Designing an antibody against mitochondrial protein preY

The surface this antibody covers on mitochondrial protein preY, from Archelosauria, consists mostly of loops, where leucines and a methionine lie among lysines and a glutamate, along with a short helical stretch. All structures and binding outcomes here are computed predictions, and none comes from an experiment.

The target, possibly a single domain of the protein: RRASGGQKGREQQQLFDSALLQFLVCPLSKKPLRYEESTNELINQELGIAYPITDGIPNMIPQAARMIDRKIQDEESKKT

The starting antibody Fv: VH: QVQLVESGGGLVQPGGSLRLSCAASGFTSDFTTISWVRQAPGKGLEWVSAILLLNGRTYYADSVKGRFTISRDNSKNTLYLQMNSLRAEDTAVYYCARKNYETPSSDGFDVWGQGTLVTVSS VL: QSALTQPASVSGSPGQSITISCTGTSSDVGNLNYVSWYQQHPGKAPKLMIYGVSNRPSGVSNRFSGSKSGNTASLTISGLQAGDEADYYCSSDGDSPLGDVFGTGTKVEIK

Folding the sequences together gives this model.
């Protein structure tokens, strides 16, 4: 299911199982998270924060959160 | 050690405006939300608005969207609630309250101010 | 978003135990969401008594305990004392990001 035909002979150590998303919530908002494959993070778009994943295991403590680019966040507020 | 103190309440006519202040003292982490929670006389608690200190994003209850704006001053010690187009149903004691996401109690408001009364009456 | 349902009042005698219910839906109390409880004396700000359904903040008596089953959370106060006479509110996460929904409130009376 991965689109990574250019990396034969090397597999990612442990991939996050996206089926787990249904059991995970953001520790700040308690709302569902989105998996972002390109950065290997769990995203809370409404709060503008991301949680890292290491070896398929999300780090969901608040101190691990990073800010997402504010320009992307502002697109919703500009539309209407 | 952490204290929140509200001010700016008073009497205002329907359609009027009022700005509340929430002064914070003591240590406050960026992994903190500050909310405004109100309580109409003789009634229960109602969440109104919040700001996430990490990135300054703001959130509002549907009942106040478009009329109320939460903001933070440049010193980052004081938060404001700008209330416009006030209605009789906005009459309440307004509290500011904090959640600290660096502690296990992060789902609860562990620090509250003593509140400031807003009365919207003709 | 409707308030969580609590009984209007609960009464007990000194030394007894009482339980306050807080009923919501599968999307708030019944979900994976945590529940918190607040005590409020007349004219005072609320005080956090329980977080995470069943945990006590430092300085809160072990006479206060919380639990949840299905869509109903419960606060139990054992060894009732005069100082427990207050209004009690439950809270769970609401529909808005970082927003809470509160219960309707329960007055605890000591008889």
């Amino acid at each position: 299911r991965r689109a990574s035909g250019g990396q034969k002979g090397r597999e990612q150590q442990q991939l996050f199982d996206s089926a787990l998303l249904q059991f995970l919530v953001c520790p700040l908002s308690k709302k569902p998270l989105r998996y972002e494959e390109s950065t290997n993070e769990l995203i809370n778009q409404e709060l503008g924060i991301a949680y890292p994943i290491t070896d398929g295991i999300p780090n969901m403590i608040p101190q691990a959160a990073r800010m997402i680019d504010r320009k992307i966040q502002d697109e919703e507020s500009k539309k209407t | 050690q952490v204290q929140l103190v509200e001010s700016g309440g008073g009497l205002v006519q329907p359609g009027g405006s009022l700005r509340l202040s929430c002064a914070a003292s003591g240590f406050t982490s960026d992994f903190t939300t500050i909310s405004w929670v109100r309580q109409a006389p003789g009634k229960g608690l109602e969440w109104v608005s919040a700001i996430l200190l990490l990135n300054g994003r703001t959130y509002y209850a549907d009942s106040v969207k478009g009329r109320f704006t939460i903001s933070r001053d440049n010193s980052k010690n004081t938060l404001y609630l700008q209330m416009n187009s006030l209605r009789a149903e906005d009459t309440a004691v307004y509290y500011c309250a904090r959640k600290n996401y660096e502690t296990p109690s992060s789902d609860g408001f562990d620090v509250w101010g003593q509140g400031t009364l807003v009365t919207v009456s003709s | 978003q409707s308030a969580l349902t609590q009984p209007a009042s609960v009464s007990g005698s000194p030394g007894q135990s009482i339980t306050i219910s807080c009923t919501g839906t599968s999307s708030d109390v019944g979900n994976l969401n945590y529940v918190s409880w607040y005590q409020q004396h007349p004219g005072k700000a609320p005080k956090l008594m329980i977080y995470g359904v069943s945990n006590r903040p430092s300085g809160v008596s072990n006479r206060f305990s919380g639990s949840k089953s299905g869509n109903t959370a419960s606060l139990t106060i054992s060894g009732l004392q005069a100082g427990d006479e207050a209004d009690y509110y439950c809270s769970s996460d609401g529909d808005s990001p970082l927003g809470d929904v509160f219960g309707t409130g329960t007055k605890v009376e000591i008889k």

Numbering runs sequentially along each chain. At the start, heavy-chain CDR-H2 lies against target Glu46, Leu47 and Met67, while CDR-H1 and CDR-H3 reach target Pro62 and Gln63. The light-chain loops cover target Ser29 through Lys31 and also meet its Glu46 and Leu47.

1. What do two tyrosines bring, heavy-chain R57Y + light-chain D93Y? The design is more likely to bind, by the model, and both mutations carry forward. In CDR-H2, Arg57 hydrogen-bonds to target Gln73 and the backbone of Gln45 and Glu46; the tyrosine gives up these bonds and rests on target Leu47, Gly48 and Arg70. In CDR-L3, Tyr93 keeps the aspartate's contact with target Lys30 and adds Ser29. The pose shifts, and the heavy-chain Thr58 backbone gains a hydrogen bond to target Arg70. Removing a positive charge near that arginine may help, but neither mutation is tested alone.

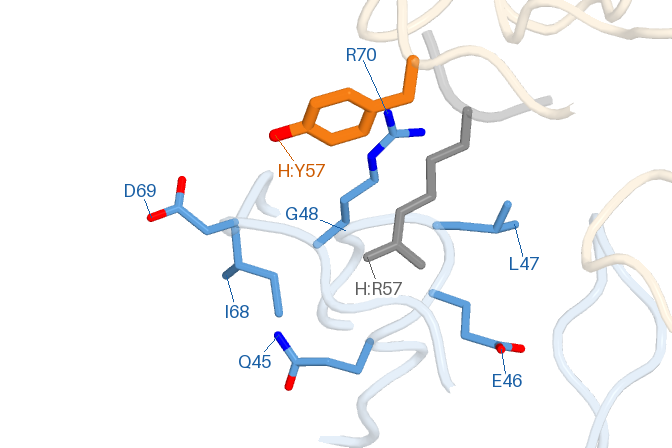
Heavy-chain R57Y, with the old side chain gray, the new one orange, and target residues including Leu47, Gly48 and Arg70 blue. In every panel, a dashed line is a polar contact in that particular model; only those that persist from model to model count as bonds in the text.

2. Does heavy-chain L54M, one hydrophobic residue for another in CDR-H2, matter? It is computed to be favorable and joins the best design so far. The leucine touches target Met67, whereas the methionine reaches target Ile49. Its flexible, unbranched chain may settle more easily on this nonpolar patch.

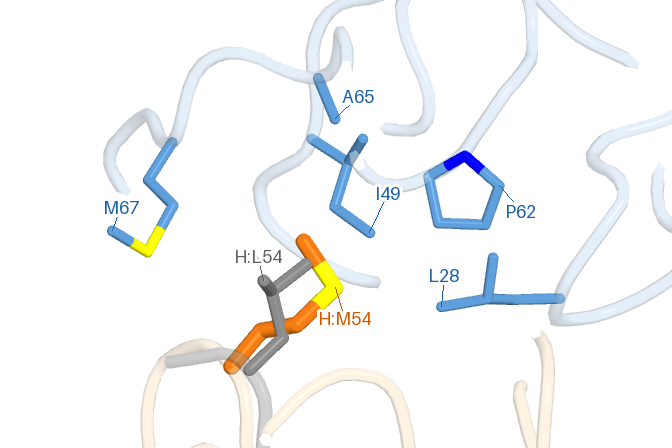
Heavy-chain L54M with target Ile49, Pro62 and Met67.

3. How about light-chain L32Y + L98H? By the model, binding is far less likely. Leu32 in CDR-L1 only grazes target Lys30, while Leu98 in CDR-L3 sits against target Leu47. The mutant cannot be placed reliably, so its contacts are unknown, though polar histidine may be a poor partner for a leucine.

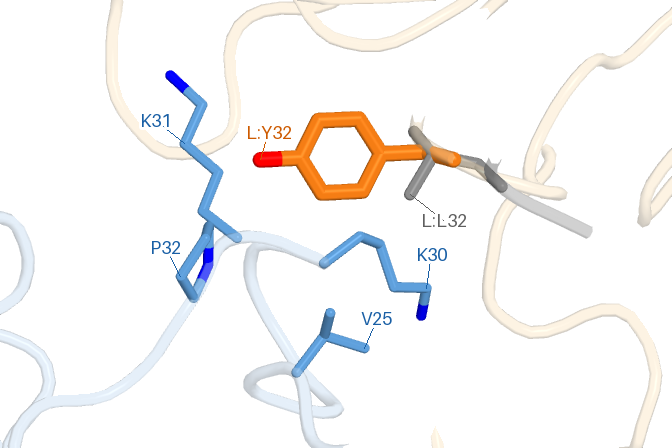
Light-chain L32Y with target Val25, Lys30 and Lys31.

4. What follows from heavy-chain F31N + Y57W? The pair is computed to be strongly unfavorable, and no dependable pose emerges. Beforehand, Phe31 in CDR-H1 covers target Pro62 and Gln63, and heavy-chain Tyr57 meets target Gly48 and Arg70. Asparagine may sacrifice ring-on-proline packing, or tryptophan may be too bulky.

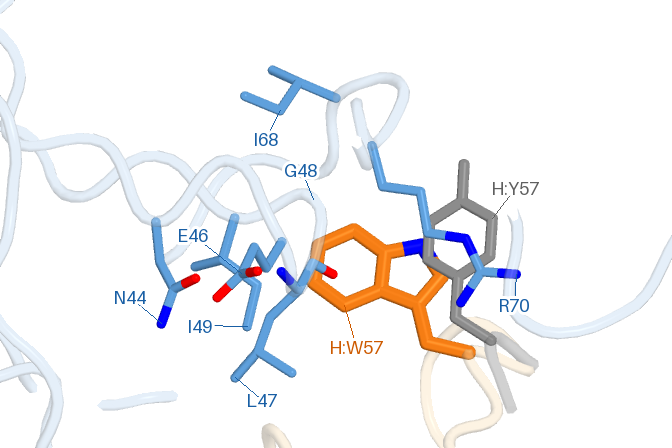
Heavy-chain Y57W, laid onto the earlier design's pose, with target Leu47, Gly48 and Arg70.

5. Can CDR-L3 carry its ring elsewhere, through light-chain Y93N + L98F? This design is much less likely to bind, by the model. It removes the tyrosine lying along target Ser29 and Lys30 and enlarges the side chain facing target Leu47. Either could be costly, and the mutant's position is too uncertain to show new contacts.

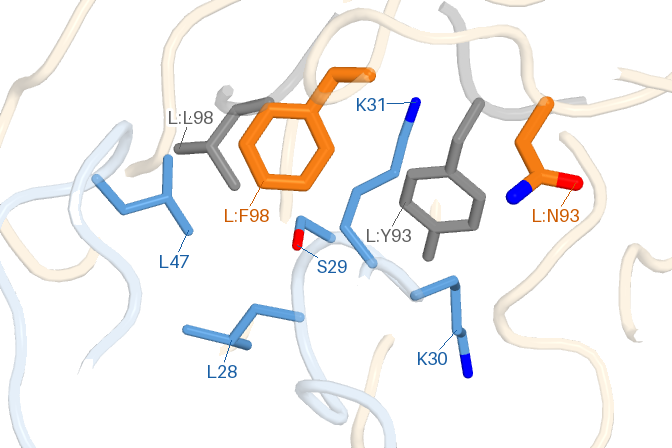
Light-chain Y93N + L98F with target Ser29, Lys30 and Leu47.

6. What of heavy-chain T32Y + S105A, in CDR-H1 and CDR-H3? The change is computed to be favorable, and both mutations are kept. Neither position touches the target consistently, before or after, and heavy-chain Met54 loses its contact with target Ile49. The contacts do not explain the gain.

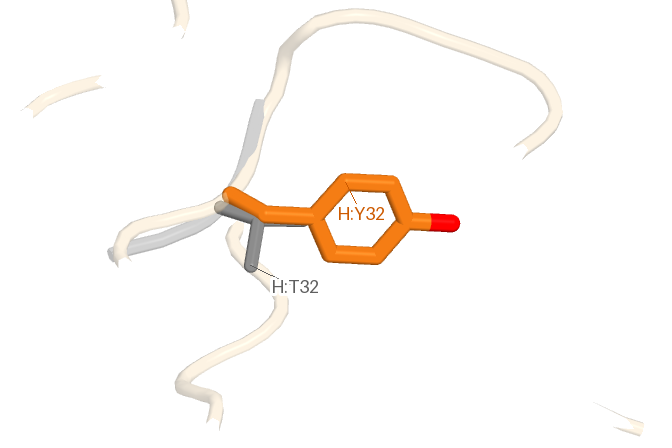
Heavy-chain T32Y, with no target residue near enough to draw.

7. How does heavy-chain L52M + light-chain S96D fare? The model makes it less likely to bind. In CDR-H2, Leu52 rests on target Leu28, and methionine extends that contact to Leu47 and Ile49. Light-chain Pro97 also gains target Leu47, while CDR-L3 position 96 merely brushes target Lys31 with either side chain. The added contacts leave the loss unexplained.

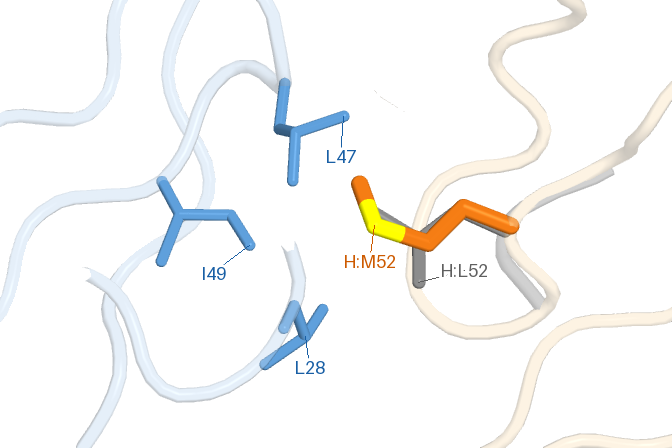
Heavy-chain L52M with target Leu28, Leu47 and Ile49.

8. Does heavy-chain T58A + light-chain D100E shift the balance? Predicted binding is about the same, so neither is kept. Position 58 in CDR-H2 bonds to target Arg70 through its backbone, which alanine preserves. Light-chain position 100 has no lasting contact either way. Elsewhere, heavy-chain Tyr59 gains target Arg70 and heavy-chain Asp107 forms a salt bridge with target Lys30, perhaps offset by heavy-chain Glu102 losing its hydrogen bond to target Gln63.

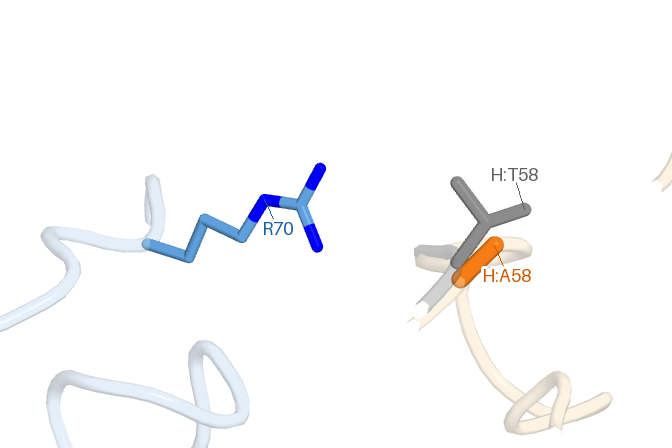
Heavy-chain T58A with target Arg70.

9. What does a negative charge in CDR-H3 do, through heavy-chain N100D? It is computed to be roughly neutral and is not retained. Neither the amide nor the acid steadily engages the target, which probably explains the indifference.

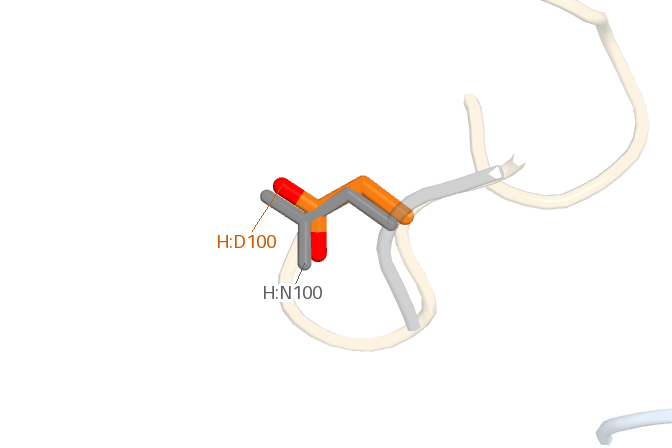
Heavy-chain N100D, with no target residue within drawing range.

10. And light-chain P57A + S96N? The design is about as likely to bind, by the model, and the best design so far stands. Position 57 in CDR-L2 makes no regular contact, and Asn96 in CDR-L3 skims target Lys31 as the serine does. Light-chain Pro97 picks up target Leu47 without evident benefit.

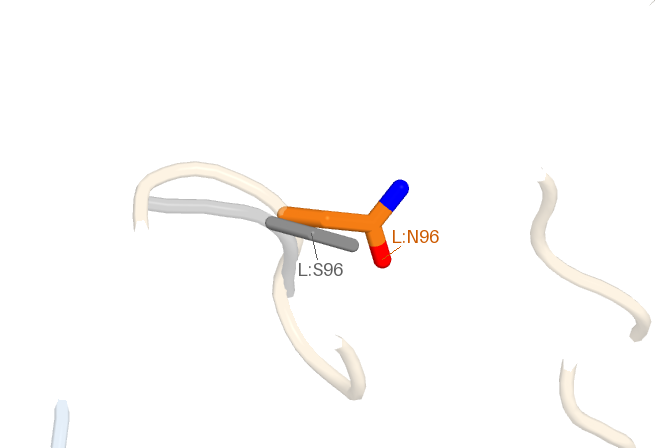
Light-chain S96N, with no target residue close enough to show.

11. What happens with heavy-chain Y57L + Y59E in CDR-H2? Binding becomes far less likely in the model, which finds no trustworthy pose. The pair removes one ring from target Gly48 and Arg70, and another that covers target Glu46, Leu47 and Ile72 while hydrogen-bonding to the Glu46 backbone. Besides the lost packing, the new glutamate may repel target Glu46.

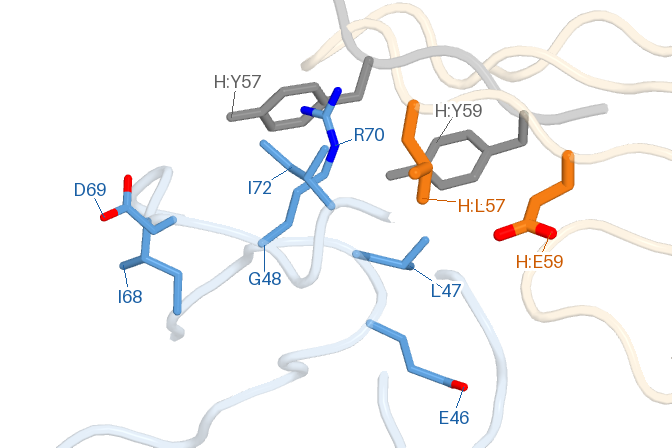
Heavy-chain Y57L + Y59E with target Glu46, Leu47, Arg70 and Ile72.

12. What does heavy-chain T58A do alone? The computed outcome hardly moves, and threonine stays. The backbone bond to target Arg70 survives, heavy-chain Tyr59 gains that arginine, and heavy-chain Tyr57 loses target Gly48. The threonine side chain appears dispensable.

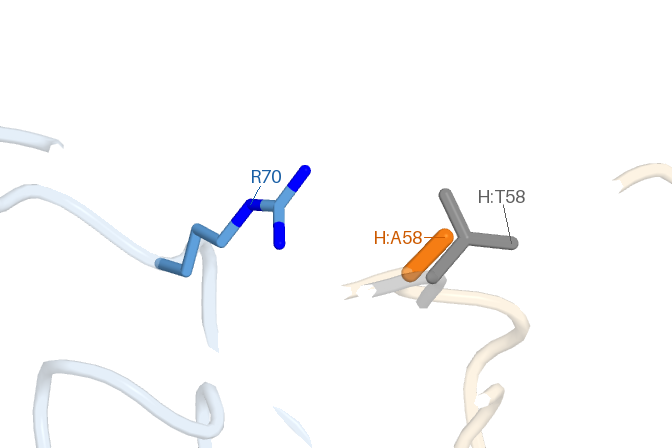
Heavy-chain T58A beside target Arg70.

13. How do the tyrosines of heavy-chain L52Y + S106Y perform? They are computed to be highly unfavorable. Leu52 in CDR-H2 meets target Leu28, and Ser106 in CDR-H3 lightly touches target Pro27 and Lys30. Large rings could crowd either site, though there is no reliable mutant pose to confirm it.

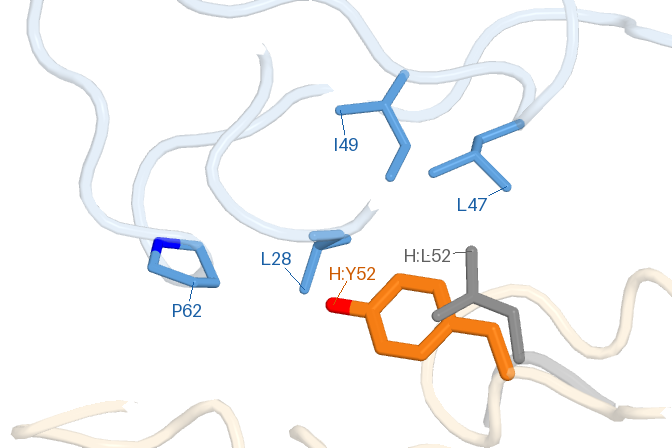
Heavy-chain L52Y with target Leu28, Leu47 and Ile49.

14. What about heavy-chain M54W + Y57Q? By the model, this design is much less likely to bind. Tryptophan keeps target Pro62 but trades Met67 for Leu28 and Gln63. Glutamine leaves target Gly48 and Arg70 for Met67 and a hydrogen bond to the Leu47 backbone. Other hydrogen bonds form to target Leu47 and Lys31, but heavy-chain Phe31, Leu52 and Asn55 lose their respective holds on target Pro62, Leu28 and Leu47. The new contacts apparently cannot replace the old.

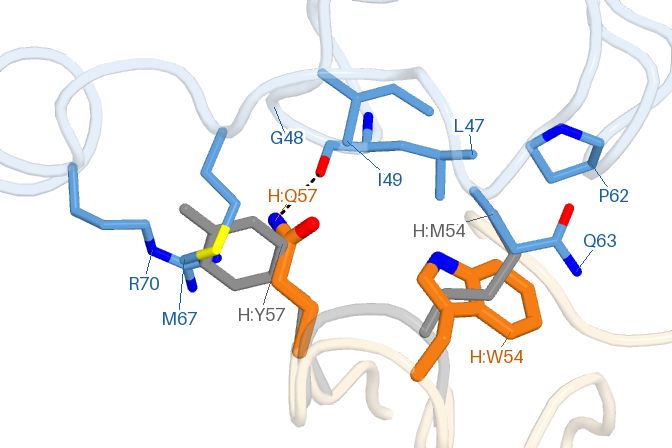
Heavy-chain M54W + Y57Q, the old binder laid onto the new pose, with target Leu47, Pro62, Met67 and Arg70.

15. What comes of heavy-chain L52W by itself? It is computed to be strongly unfavorable, with no convincing placement on the target. The leucine's spot against target Leu28 probably lacks room for a large ring, which also fits the design containing L52Y.

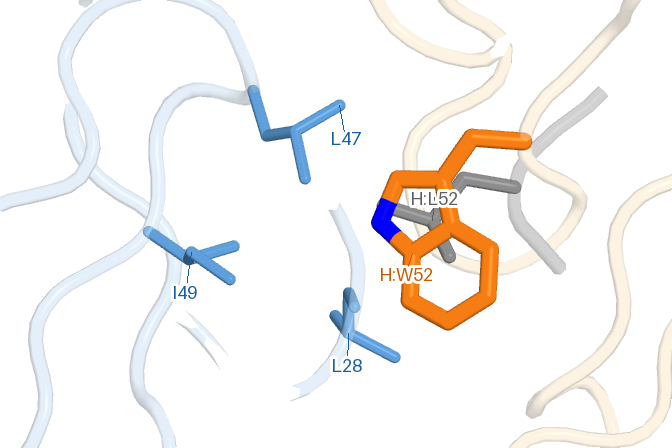
Heavy-chain L52W with target Leu28, Leu47 and Ile49.

16. Where does heavy-chain Y57H + light-chain Y34Q lead? To a design far less likely to bind, by the model. Histidine bonds to the target Leu47 backbone instead of lying on Gly48 and Arg70, while glutamine in CDR-L1 retains the tyrosine's contact with target Lys30. Heavy-chain Leu52 gains target Leu47, but heavy-chain Thr58 and Glu102 lose their hydrogen bonds to target Arg70 and Gln63. Releasing the arginine may be part of the cost.

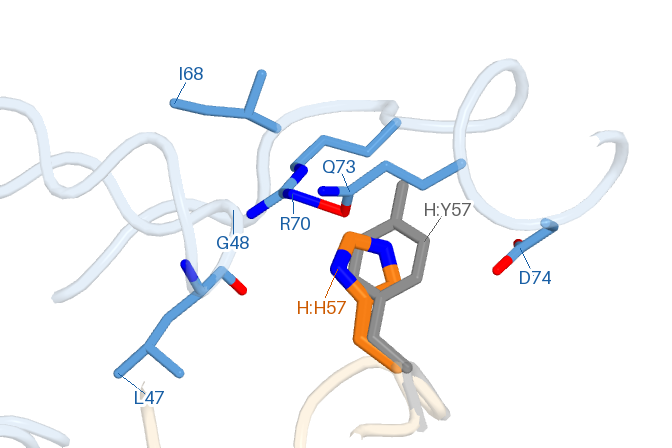
Heavy-chain Y57H, the old binder laid onto the new pose, with target Leu47, Gly48 and Arg70.

17. How does heavy-chain N55S, one small polar residue for another, turn out? It is computed to be very unfavorable. In CDR-H2, Asn55 hydrogen-bonds to the target Leu47 backbone and leans on target Met67. Serine loses the bond and scarcely reaches the methionine, so it is probably too short.

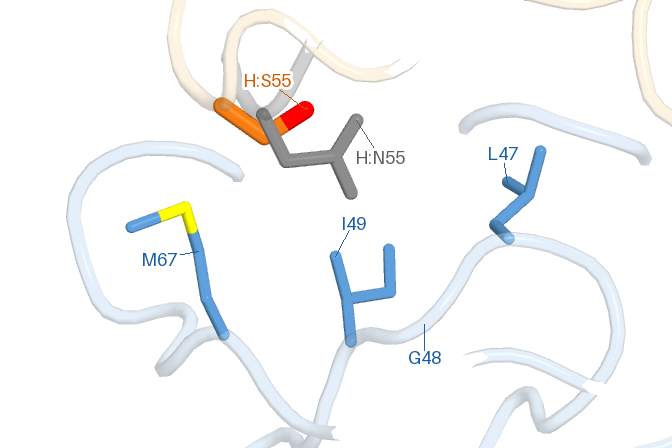
Heavy-chain N55S with target Leu47 and Met67.

The best design overall is design 6, with heavy-chain T32Y + L54M + R57Y + S105A and light-chain D93Y. By the model, it is far more likely to bind than the start, and its interface is predicted with moderate confidence.

Its sequence: VH: QVQLVESGGGLVQPGGSLRLSCAASGFTSDFYTISWVRQAPGKGLEWVSAILLMNGYTYYADSVKGRFTISRDNSKNTLYLQMNSLRAEDTAVYYCARKNYETPASDGFDVWGQGTLVTVSS VL: QSALTQPASVSGSPGQSITISCTGTSSDVGNLNYVSWYQQHPGKAPKLMIYGVSNRPSGVSNRFSGSKSGNTASLTISGLQAGDEADYYCSSYGDSPLGDVFGTGTKVEIK

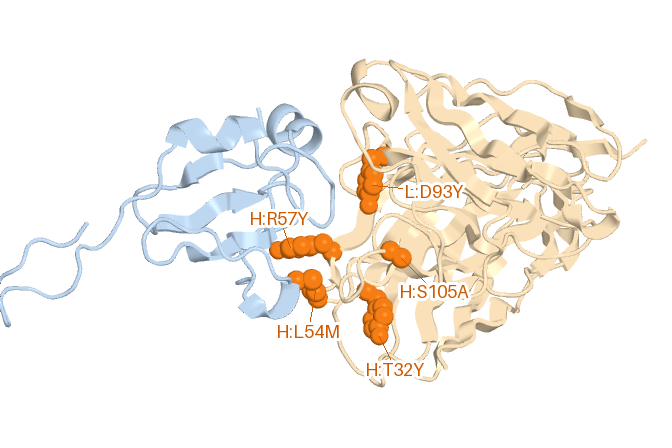
The whole final complex, with the target pale blue, the binder pale orange, and side chains that differ from the start as orange spheres.

What, then, does this target want? The predictions favor an interface centered on heavy-chain CDR-H2. Single mutations support a compact Leu52 against target Leu28, a flexible Met54 that ends up on target Pro62 and Met67, and an Asn55 that reaches the target Leu47 backbone. Paired mutations suggest, less directly, keeping heavy-chain Tyr57 on target Gly48 and Arg70, and heavy-chain Tyr59 on target Glu46, Leu47 and Ile72. Between them, heavy-chain position 58 works through its backbone and tolerates alanine.

Around this center, again on paired evidence, the predictions favor heavy-chain Phe31 on target Pro62, light-chain Tyr34 and Tyr93 along target Lys30, and light-chain Leu98 on target Leu47. They disfavor large rings at heavy-chain position 52, shortening heavy-chain Asn55, and exchanging the contacting aromatic residues for smaller polar ones, even when new hydrogen bonds appear.